# Editing a nanobody against PqqD

The target was the pyrroloquinoline quinone biosynthesis peptide chaperone PqqD from Acidobacteriaceae.

Target sequence: MIDTSNRVPQLARGCRVQSRNEDETVLLIPEGLLRLKGAAAEILAFVDGQRTVSQITDALQAQYPPEAHAQIAQEVDGFLRSLHQRSVLLFKEA

Starting nanobody, numbered sequentially rather than by an antibody scheme: QVQLQESGGGLVQAGGSLRLSCAASGRISSFYRMGWYRQAPGKERELVATITNSGSINYADSVRGRFTIARDNAKNTVYLQMNSLNPEDTAVYYCNAVLRFPVLGVELGYWGQGTQVTVSS

All structures and effects on binding were computed, not measured.

## Step 1. Leu99→Ser and Leu108→Tyr

In the binder's CDR3 loop, Leu99 grazed target Ser82, while Leu108 rested against Ser82, Leu83 and Arg86 on a target helix. With serine and tyrosine in their places, predicted binding was much weaker. No reliable pose emerged, so the loss could not be traced to either edit.

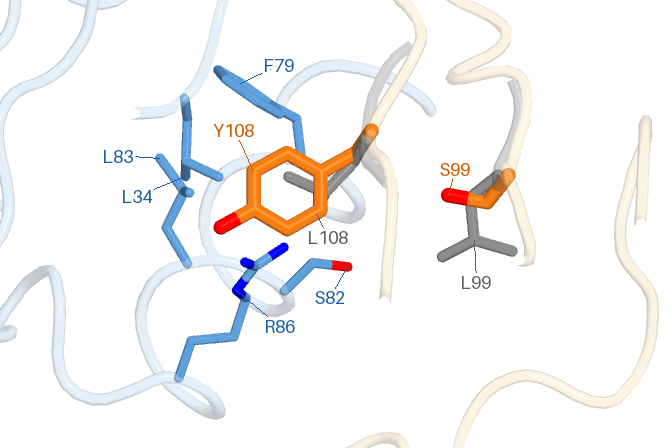
Leu99→Ser and Leu108→Tyr overlaid on the earlier pose, with old side chains gray, new ones orange, and target residues including Ser82 and Arg86 blue. In every panel, a dashed line is a polar contact in that particular model; a bond that most other predictions lack is treated as absent in the text.

## Step 2. Glu107→Asp and Gly109→Gln

Binder Glu107 formed a salt bridge with target Lys37, and the backbone of Gly109 hydrogen-bonded to target Arg86. The edited design came out far behind in the prediction. Its placement was too uncertain to show whether the shorter acid or the added bulk was responsible.

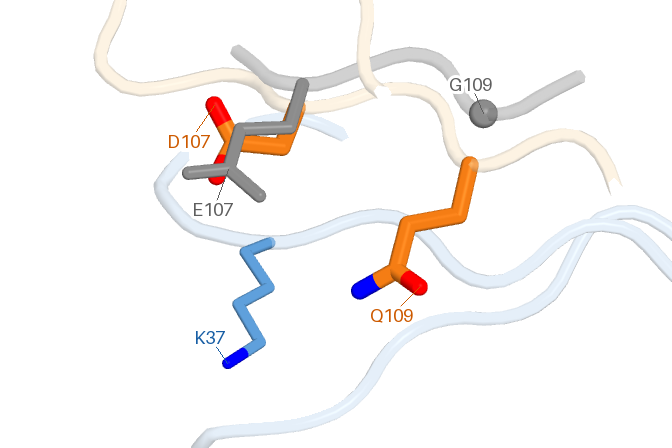
Glu107→Asp and Gly109→Gln, shown with target Lys37.

## Step 3. Pro102→Leu and Leu104→Val

Binder Pro102 only brushed target Glu75. Leu104 nestled among target Ala39, Tyr64, Ile72 and Glu75, its backbone hydrogen-bonding to Ala39 and Glu75. The variant was predicted to bind far worse and could not be placed reliably. Valine may have been too short for this largely nonpolar pocket.

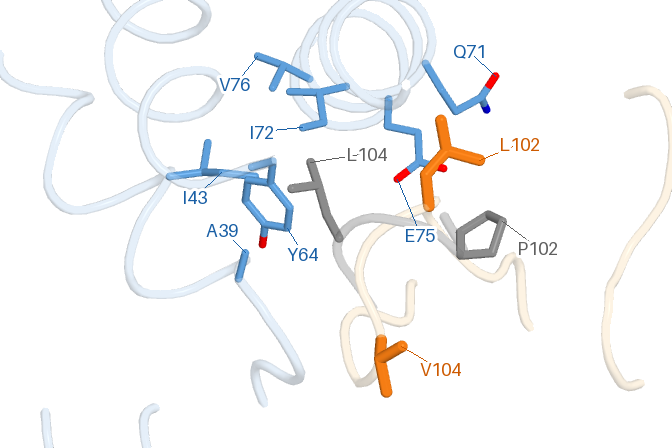
Pro102→Leu and Leu104→Val on the earlier pose, near target Ala39, Ile72 and Glu75.

## Step 4. Leu104→Ile and Val106→Leu

These conservative edits affected the pocket-filling Leu104 and nearby Val106, which touched target Ala39, Ala40 and Phe79. The modelled interaction became much weaker, with no dependable pose. Since both side chains stayed hydrophobic, shape probably mattered at one or both positions.

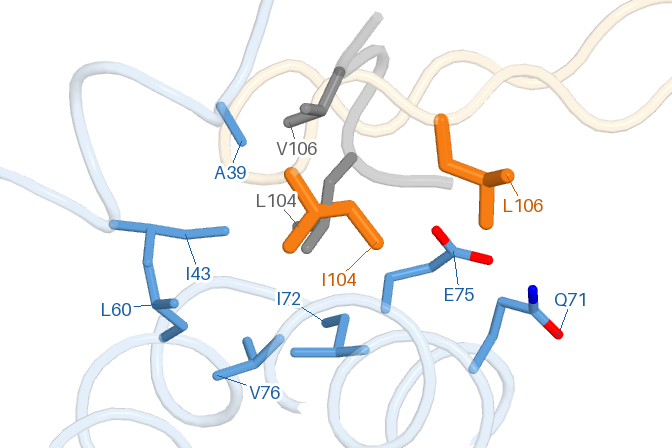
Leu104→Ile and Val106→Leu, shown with target Ala39, Ile43 and Ile72.

## Step 5. Leu104→Tyr and Tyr110→Asp

Tyrosine replaced the leucine beside target Ala39 and Ile72, and aspartate replaced binder Tyr110, which lay against target Arg86. The pair was predicted to be very harmful. The binding mode was unresolved, but a large ring with a polar tip may have suited the pocket poorly.

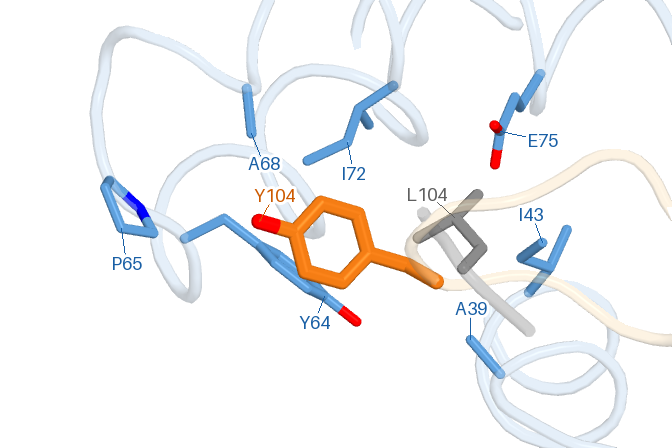
Leu104→Tyr on the earlier pose, among target Ala39, Tyr64 and Ile72.

## Step 6. Leu99→Val and Tyr110→Arg

Binder Leu99, at the edge of target Ser82, was shortened, and Tyr110, against target Arg86, became arginine. Predicted binding fell sharply. Repulsion between the arginines was a plausible cause, although there was no trustworthy pose to support it.

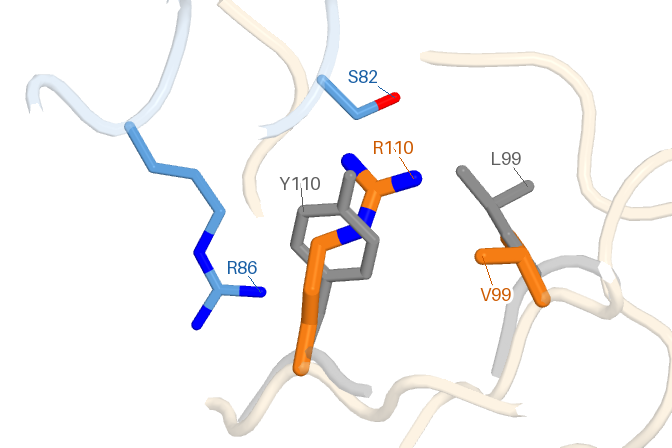
Leu99→Val and Tyr110→Arg on the earlier pose, beside target Ser82 and Arg86.

## Step 7. Pro102→Gly and Leu104→Phe

Glycine replaced the proline skimming target Glu75, and phenylalanine replaced the pocket leucine. This design finished far behind in the prediction and lacked a clear pose. Glycine may have loosened the loop, or the ring may have crowded the pocket. The starting sequence remained the working design.

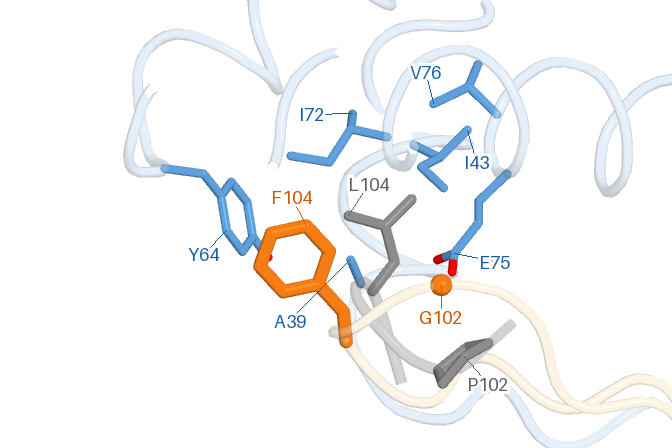
Pro102→Gly and Leu104→Phe on the earlier pose, near target Ala39, Ile72 and Glu75.

## Step 8. Arg27→Glu and Val106→Ile

Arg27, in the binder's CDR1, had no lasting target contact, whereas Val106 met target Ala39, Ala40 and Phe79. The modelled interaction grew stronger, and both edits entered the working design.

Ile106 kept the same partners, and Glu27 made no steady contact. Binder Leu104 gained target Val76, while Glu107 lost its salt bridge to target Lys37. Isoleucine's extra carbon may have improved packing, but its effect was not separated from the charge reversal.

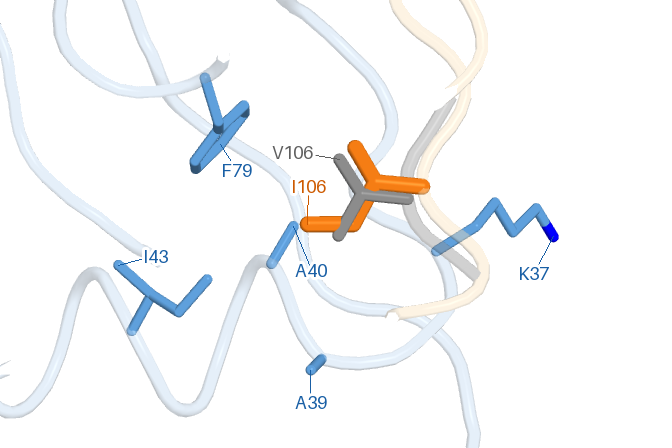
Val106→Ile beside target Ala39, Ala40 and Phe79.

## Step 9. Phe101→Tyr and Val103→Asn

Binder Phe101 lay over target Glu75, Gly78 and Phe79. Val103 touched target Tyr64, Gln71, Ile72 and Glu75, with a backbone hydrogen bond to the last. Predicted binding was far weaker after the edits, and no pose was convincing. Both introduced polar groups, which may have been costly to bury.

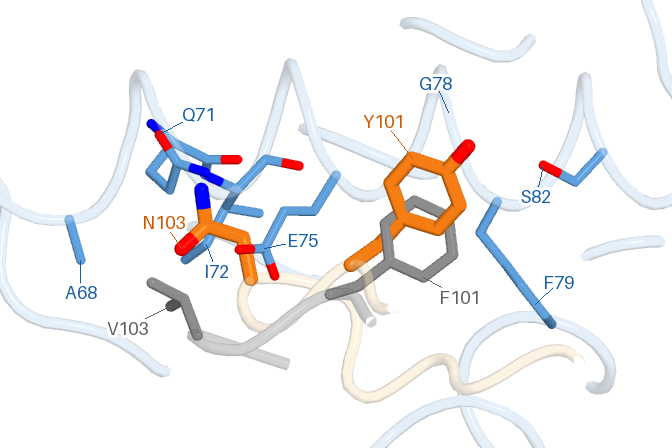
Phe101→Tyr and Val103→Asn on the earlier pose, along target Ile72, Glu75 and Phe79.

## Step 10. Phe101→Lys and Pro102→Lys

Lysines replaced the binder's ring over target Gly78 and Phe79 and its proline near target Glu75. The change was predicted to be severely harmful, leaving the complex undefined. Any attraction to Glu75 apparently could not make up for losing the aromatic surface and the proline.

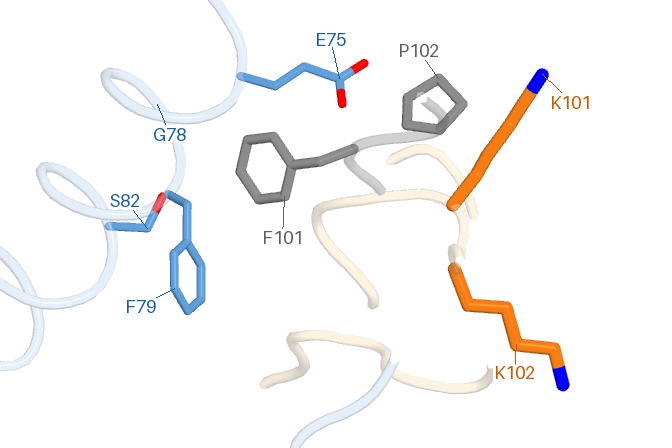
Phe101→Lys and Pro102→Lys on the earlier pose, facing target Glu75, Gly78 and Phe79.

## Step 11. Pro102→Glu and Ile106→Val

Binder Pro102, in marginal contact with target Glu75, became glutamate, and Ile106, against target Ala39, Ala40 and Phe79, reverted to valine. The pair was predicted to be harmless but offered no gain and was not kept.

The Glu102 backbone hydrogen-bonded to target Glu75, and Val106 retained isoleucine's partners. The salt bridge to target Lys37 returned as the contact with target Val76 disappeared, suggesting a roughly even trade.

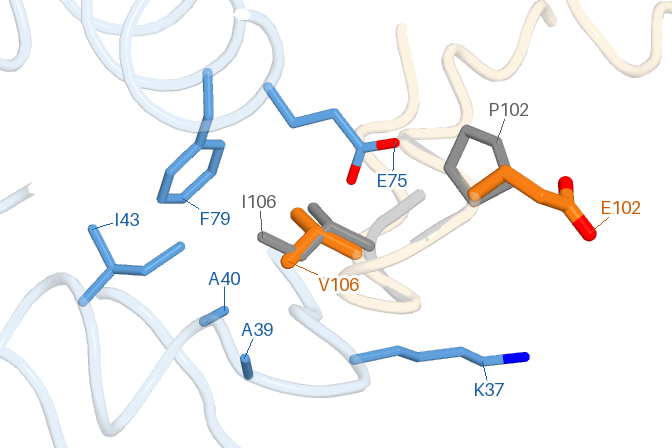
Pro102→Glu and Ile106→Val, with target Lys37, Ala39, Glu75 and Phe79.

## Step 12. Pro102→Leu and Gly109→Asn

Leucine replaced the proline near target Glu75, and asparagine replaced the glycine bonded to target Arg86. The variant was predicted to bind worse. Both new residues made backbone hydrogen bonds to those partners, but binder Leu104 lost target Tyr64 and Ile106 lost target Ala39. The loop may have sat less snugly.

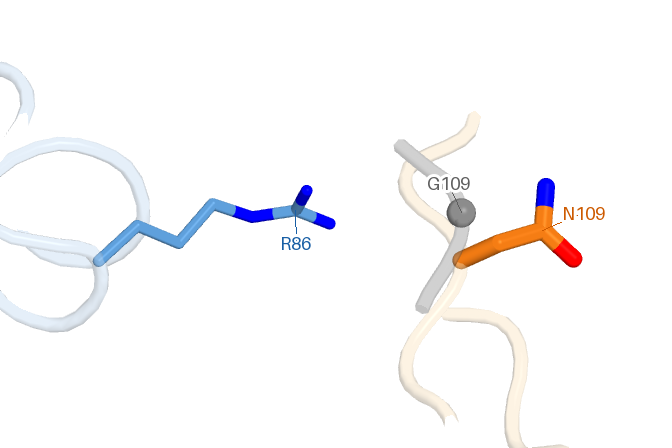
Gly109→Asn beside target Arg86.

## Step 13. Leu99→Glu and Gly109→Asp

Acids replaced binder Leu99, which scarcely reached target Ser82, and Gly109, whose backbone bonded to target Arg86. This design came out ahead in the prediction, and both edits were carried forward.

Glu99 hydrogen-bonded to Ser82 and Asp109 kept the backbone bond, although binder Leu104 lost target Tyr64. The new bond and the negative charge near Arg86 offered a likely explanation, though neither edit was tested alone.

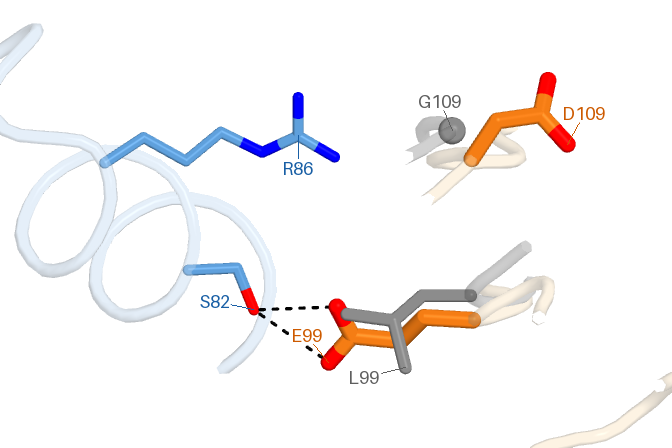
Leu99→Glu and Gly109→Asp, with target Ser82 and Arg86.

## Step 14. Leu104→Thr and Leu108→Pro

Binder Leu104 now contacted target Ala39, Ile43, Ile72, Glu75 and Val76, while Leu108 leaned on target Phe79. Replacing both made the modelled interaction much weaker. No credible pose was found; threonine may have underfilled the pocket, and proline may have distorted the backbone.

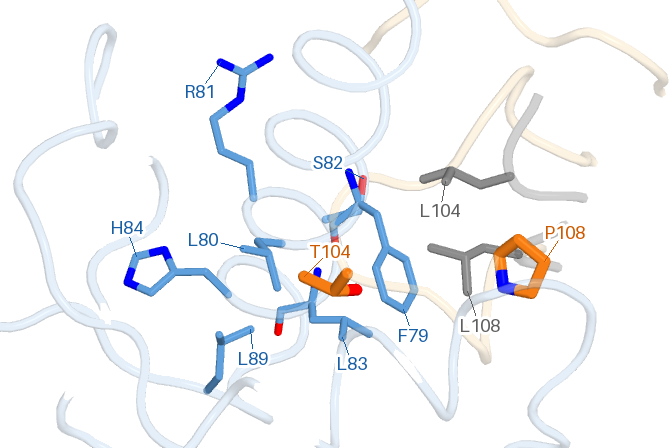
Leu104→Thr and Leu108→Pro on the earlier pose, with target Phe79, Ser82 and Leu83.

## Step 15. Val103→Tyr and Tyr110→Leu

Binder Val103 sat against target Gln71, Ile72 and Glu75, and Tyr110 against target Arg86. Predicted binding was stronger with these edits, and both joined the working design.

Tyr103 retained Gln71 and Glu75, including the backbone bond, while Leu110 only grazed Arg86. Framework Val2 of the binder gained contacts with target Gln85 and Arg86 and a backbone hydrogen bond to Gln85. The benefit may therefore have come indirectly, through a broader interface.

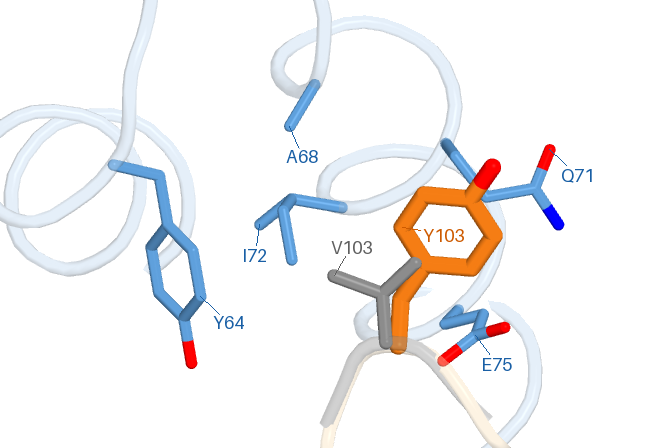
Val103→Tyr beside target Gln71, Ile72 and Glu75.

## Step 16. Gly26→Ser and Tyr103→Leu

Binder Gly26 lightly touched target Gln85, and Tyr103 lay along target Gln71 and Glu75. The edits were predicted to be harmful. Leu103 contacted target Ala68, Gln71 and Ile72, but Ser26 had no stable partner. Binder Glu27 lost its hold on Gln85 and Val2 left target Arg86, suggesting that this edge of the interface had loosened.

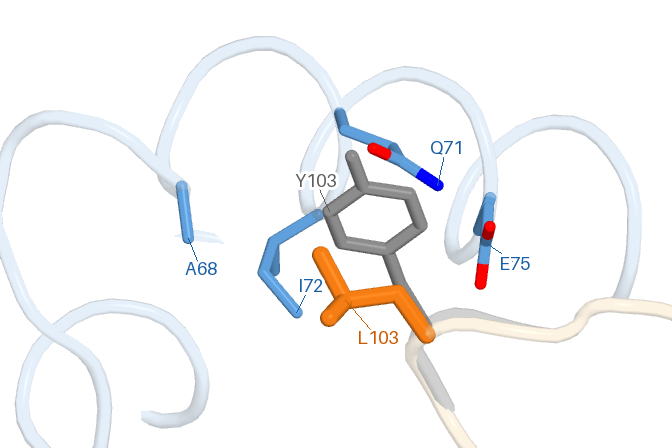
Tyr103→Leu among target Ala68, Gln71, Ile72 and Glu75.

## Step 17. Pro102→Arg and Ile106→Val

Arginine replaced the proline near target Glu75, and valine replaced the isoleucine against target Ala39, Ala40 and Phe79. The design was predicted to bind far worse.

The Arg102 backbone bonded to Glu75, but despite some new packing, binder Val106 lost Ala39, Leu104 lost target Ile72, and contacts with target Gln85 and Arg86 thinned. Valine had been tolerated alongside Glu102, making arginine the likelier cause, although the working design had since changed.

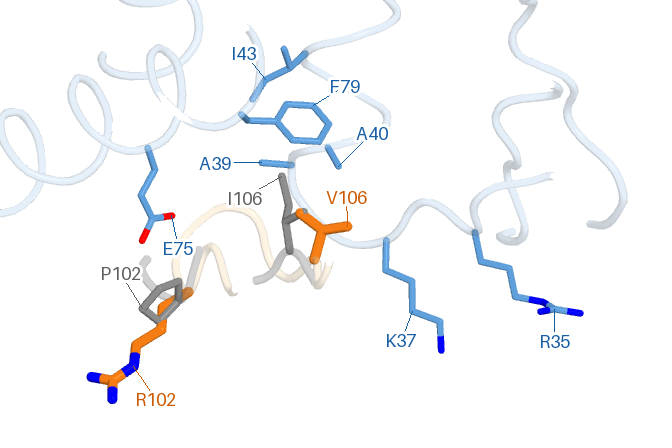
Pro102→Arg and Ile106→Val, with target Ala39, Ala40, Glu75 and Phe79.

## Step 18. Glu27→Asp and Leu108→Tyr

Binder Glu27 touched target Gln85 and bonded to it through its backbone, while Leu108 met target Phe79 and Arg86. The variant came out behind in the prediction.

Tyr108 additionally reached target Leu34 and Leu83 and hydrogen-bonded to Ser82 and Arg86. Other contacts appeared too, but Asp27 merely skimmed Gln85 and Arg86, and binder Val2 lost both. Those losses may have outweighed the gains.

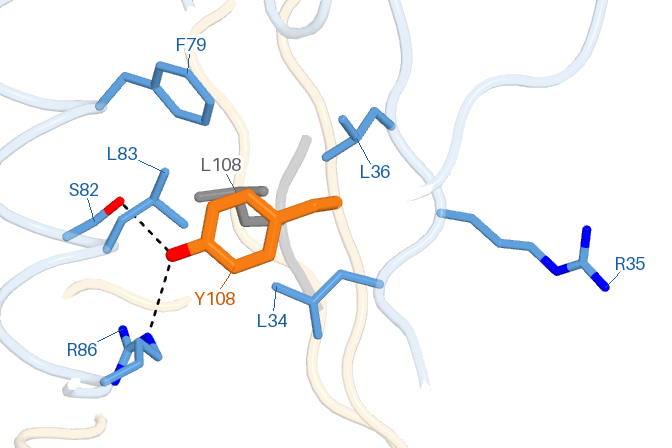
Leu108→Tyr among target Leu34, Phe79, Ser82, Leu83 and Arg86.

## Step 19. Phe101→Ile and Leu108→Gln

Binder Phe101 covered target Glu75, Gly78 and Phe79, and Leu108 spanned target Phe79 and Arg86. With both replaced, predicted binding was much weaker and the pose indeterminate. The pair probably removed too much hydrophobic cover from Phe79.

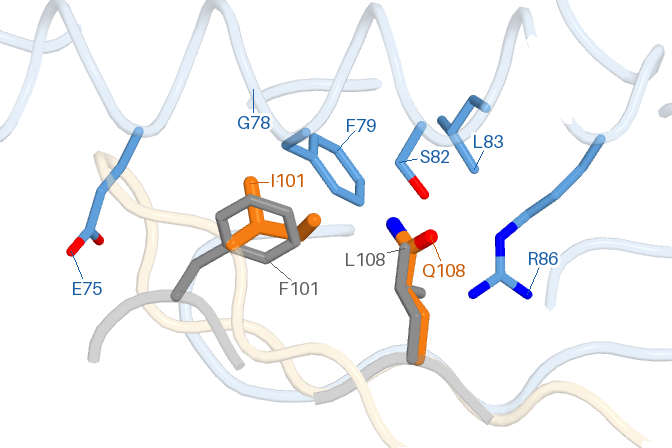
Phe101→Ile and Leu108→Gln on the earlier pose, with target Gly78, Phe79 and Arg86.

## The final design and what the predictions favored

The best design came from step 15 and carried Arg27→Glu, Leu99→Glu, Val103→Tyr, Val106→Ile, Gly109→Asp and Tyr110→Leu. It had a confidently modelled interface and was predicted to bind far better than the start.

Final sequence: QVQLQESGGGLVQAGGSLRLSCAASGEISSFYRMGWYRQAPGKERELVATITNSGSINYADSVRGRFTIARDNAKNTVYLQMNSLNPEDTAVYYCNAVERFPYLGIELDLWGQGTQVTVSS

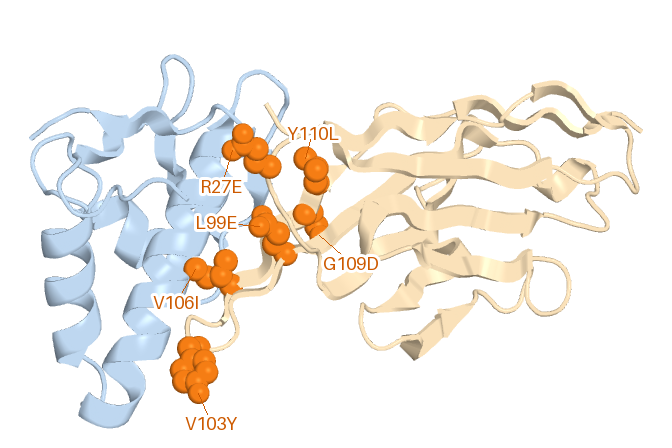
The final complex, with the target pale blue, the binder pale orange, and side chains differing from the start as orange spheres.

The predictions favored a hydrophobic CDR3 core: Phe101 over target Gly78 and Phe79, Leu104 in the pocket around target Ala39, Ile43, Ile72 and Val76, isoleucine or possibly valine at 106, and Leu108 beside target Phe79. Backbone hydrogen bonds tied this loop to target Gly38, Ala39, Glu75 and Arg86. Around the core, they favored Glu99 with Asp109 near target Ser82 and Arg86, Tyr103 with Leu110, and contact from binder Val2, Glu27 and Ile28 to target Gln85.

Because edits came in pairs, cautions about single positions remained inferences. Every variant replacing binder Phe101, Leu104 or Leu108 fell behind, as did those placing positive charge at 102 or 110. The predictions thus favored avoiding such edits, preserving the shape of the hydrophobic core and adding complementary polar contacts at its rim.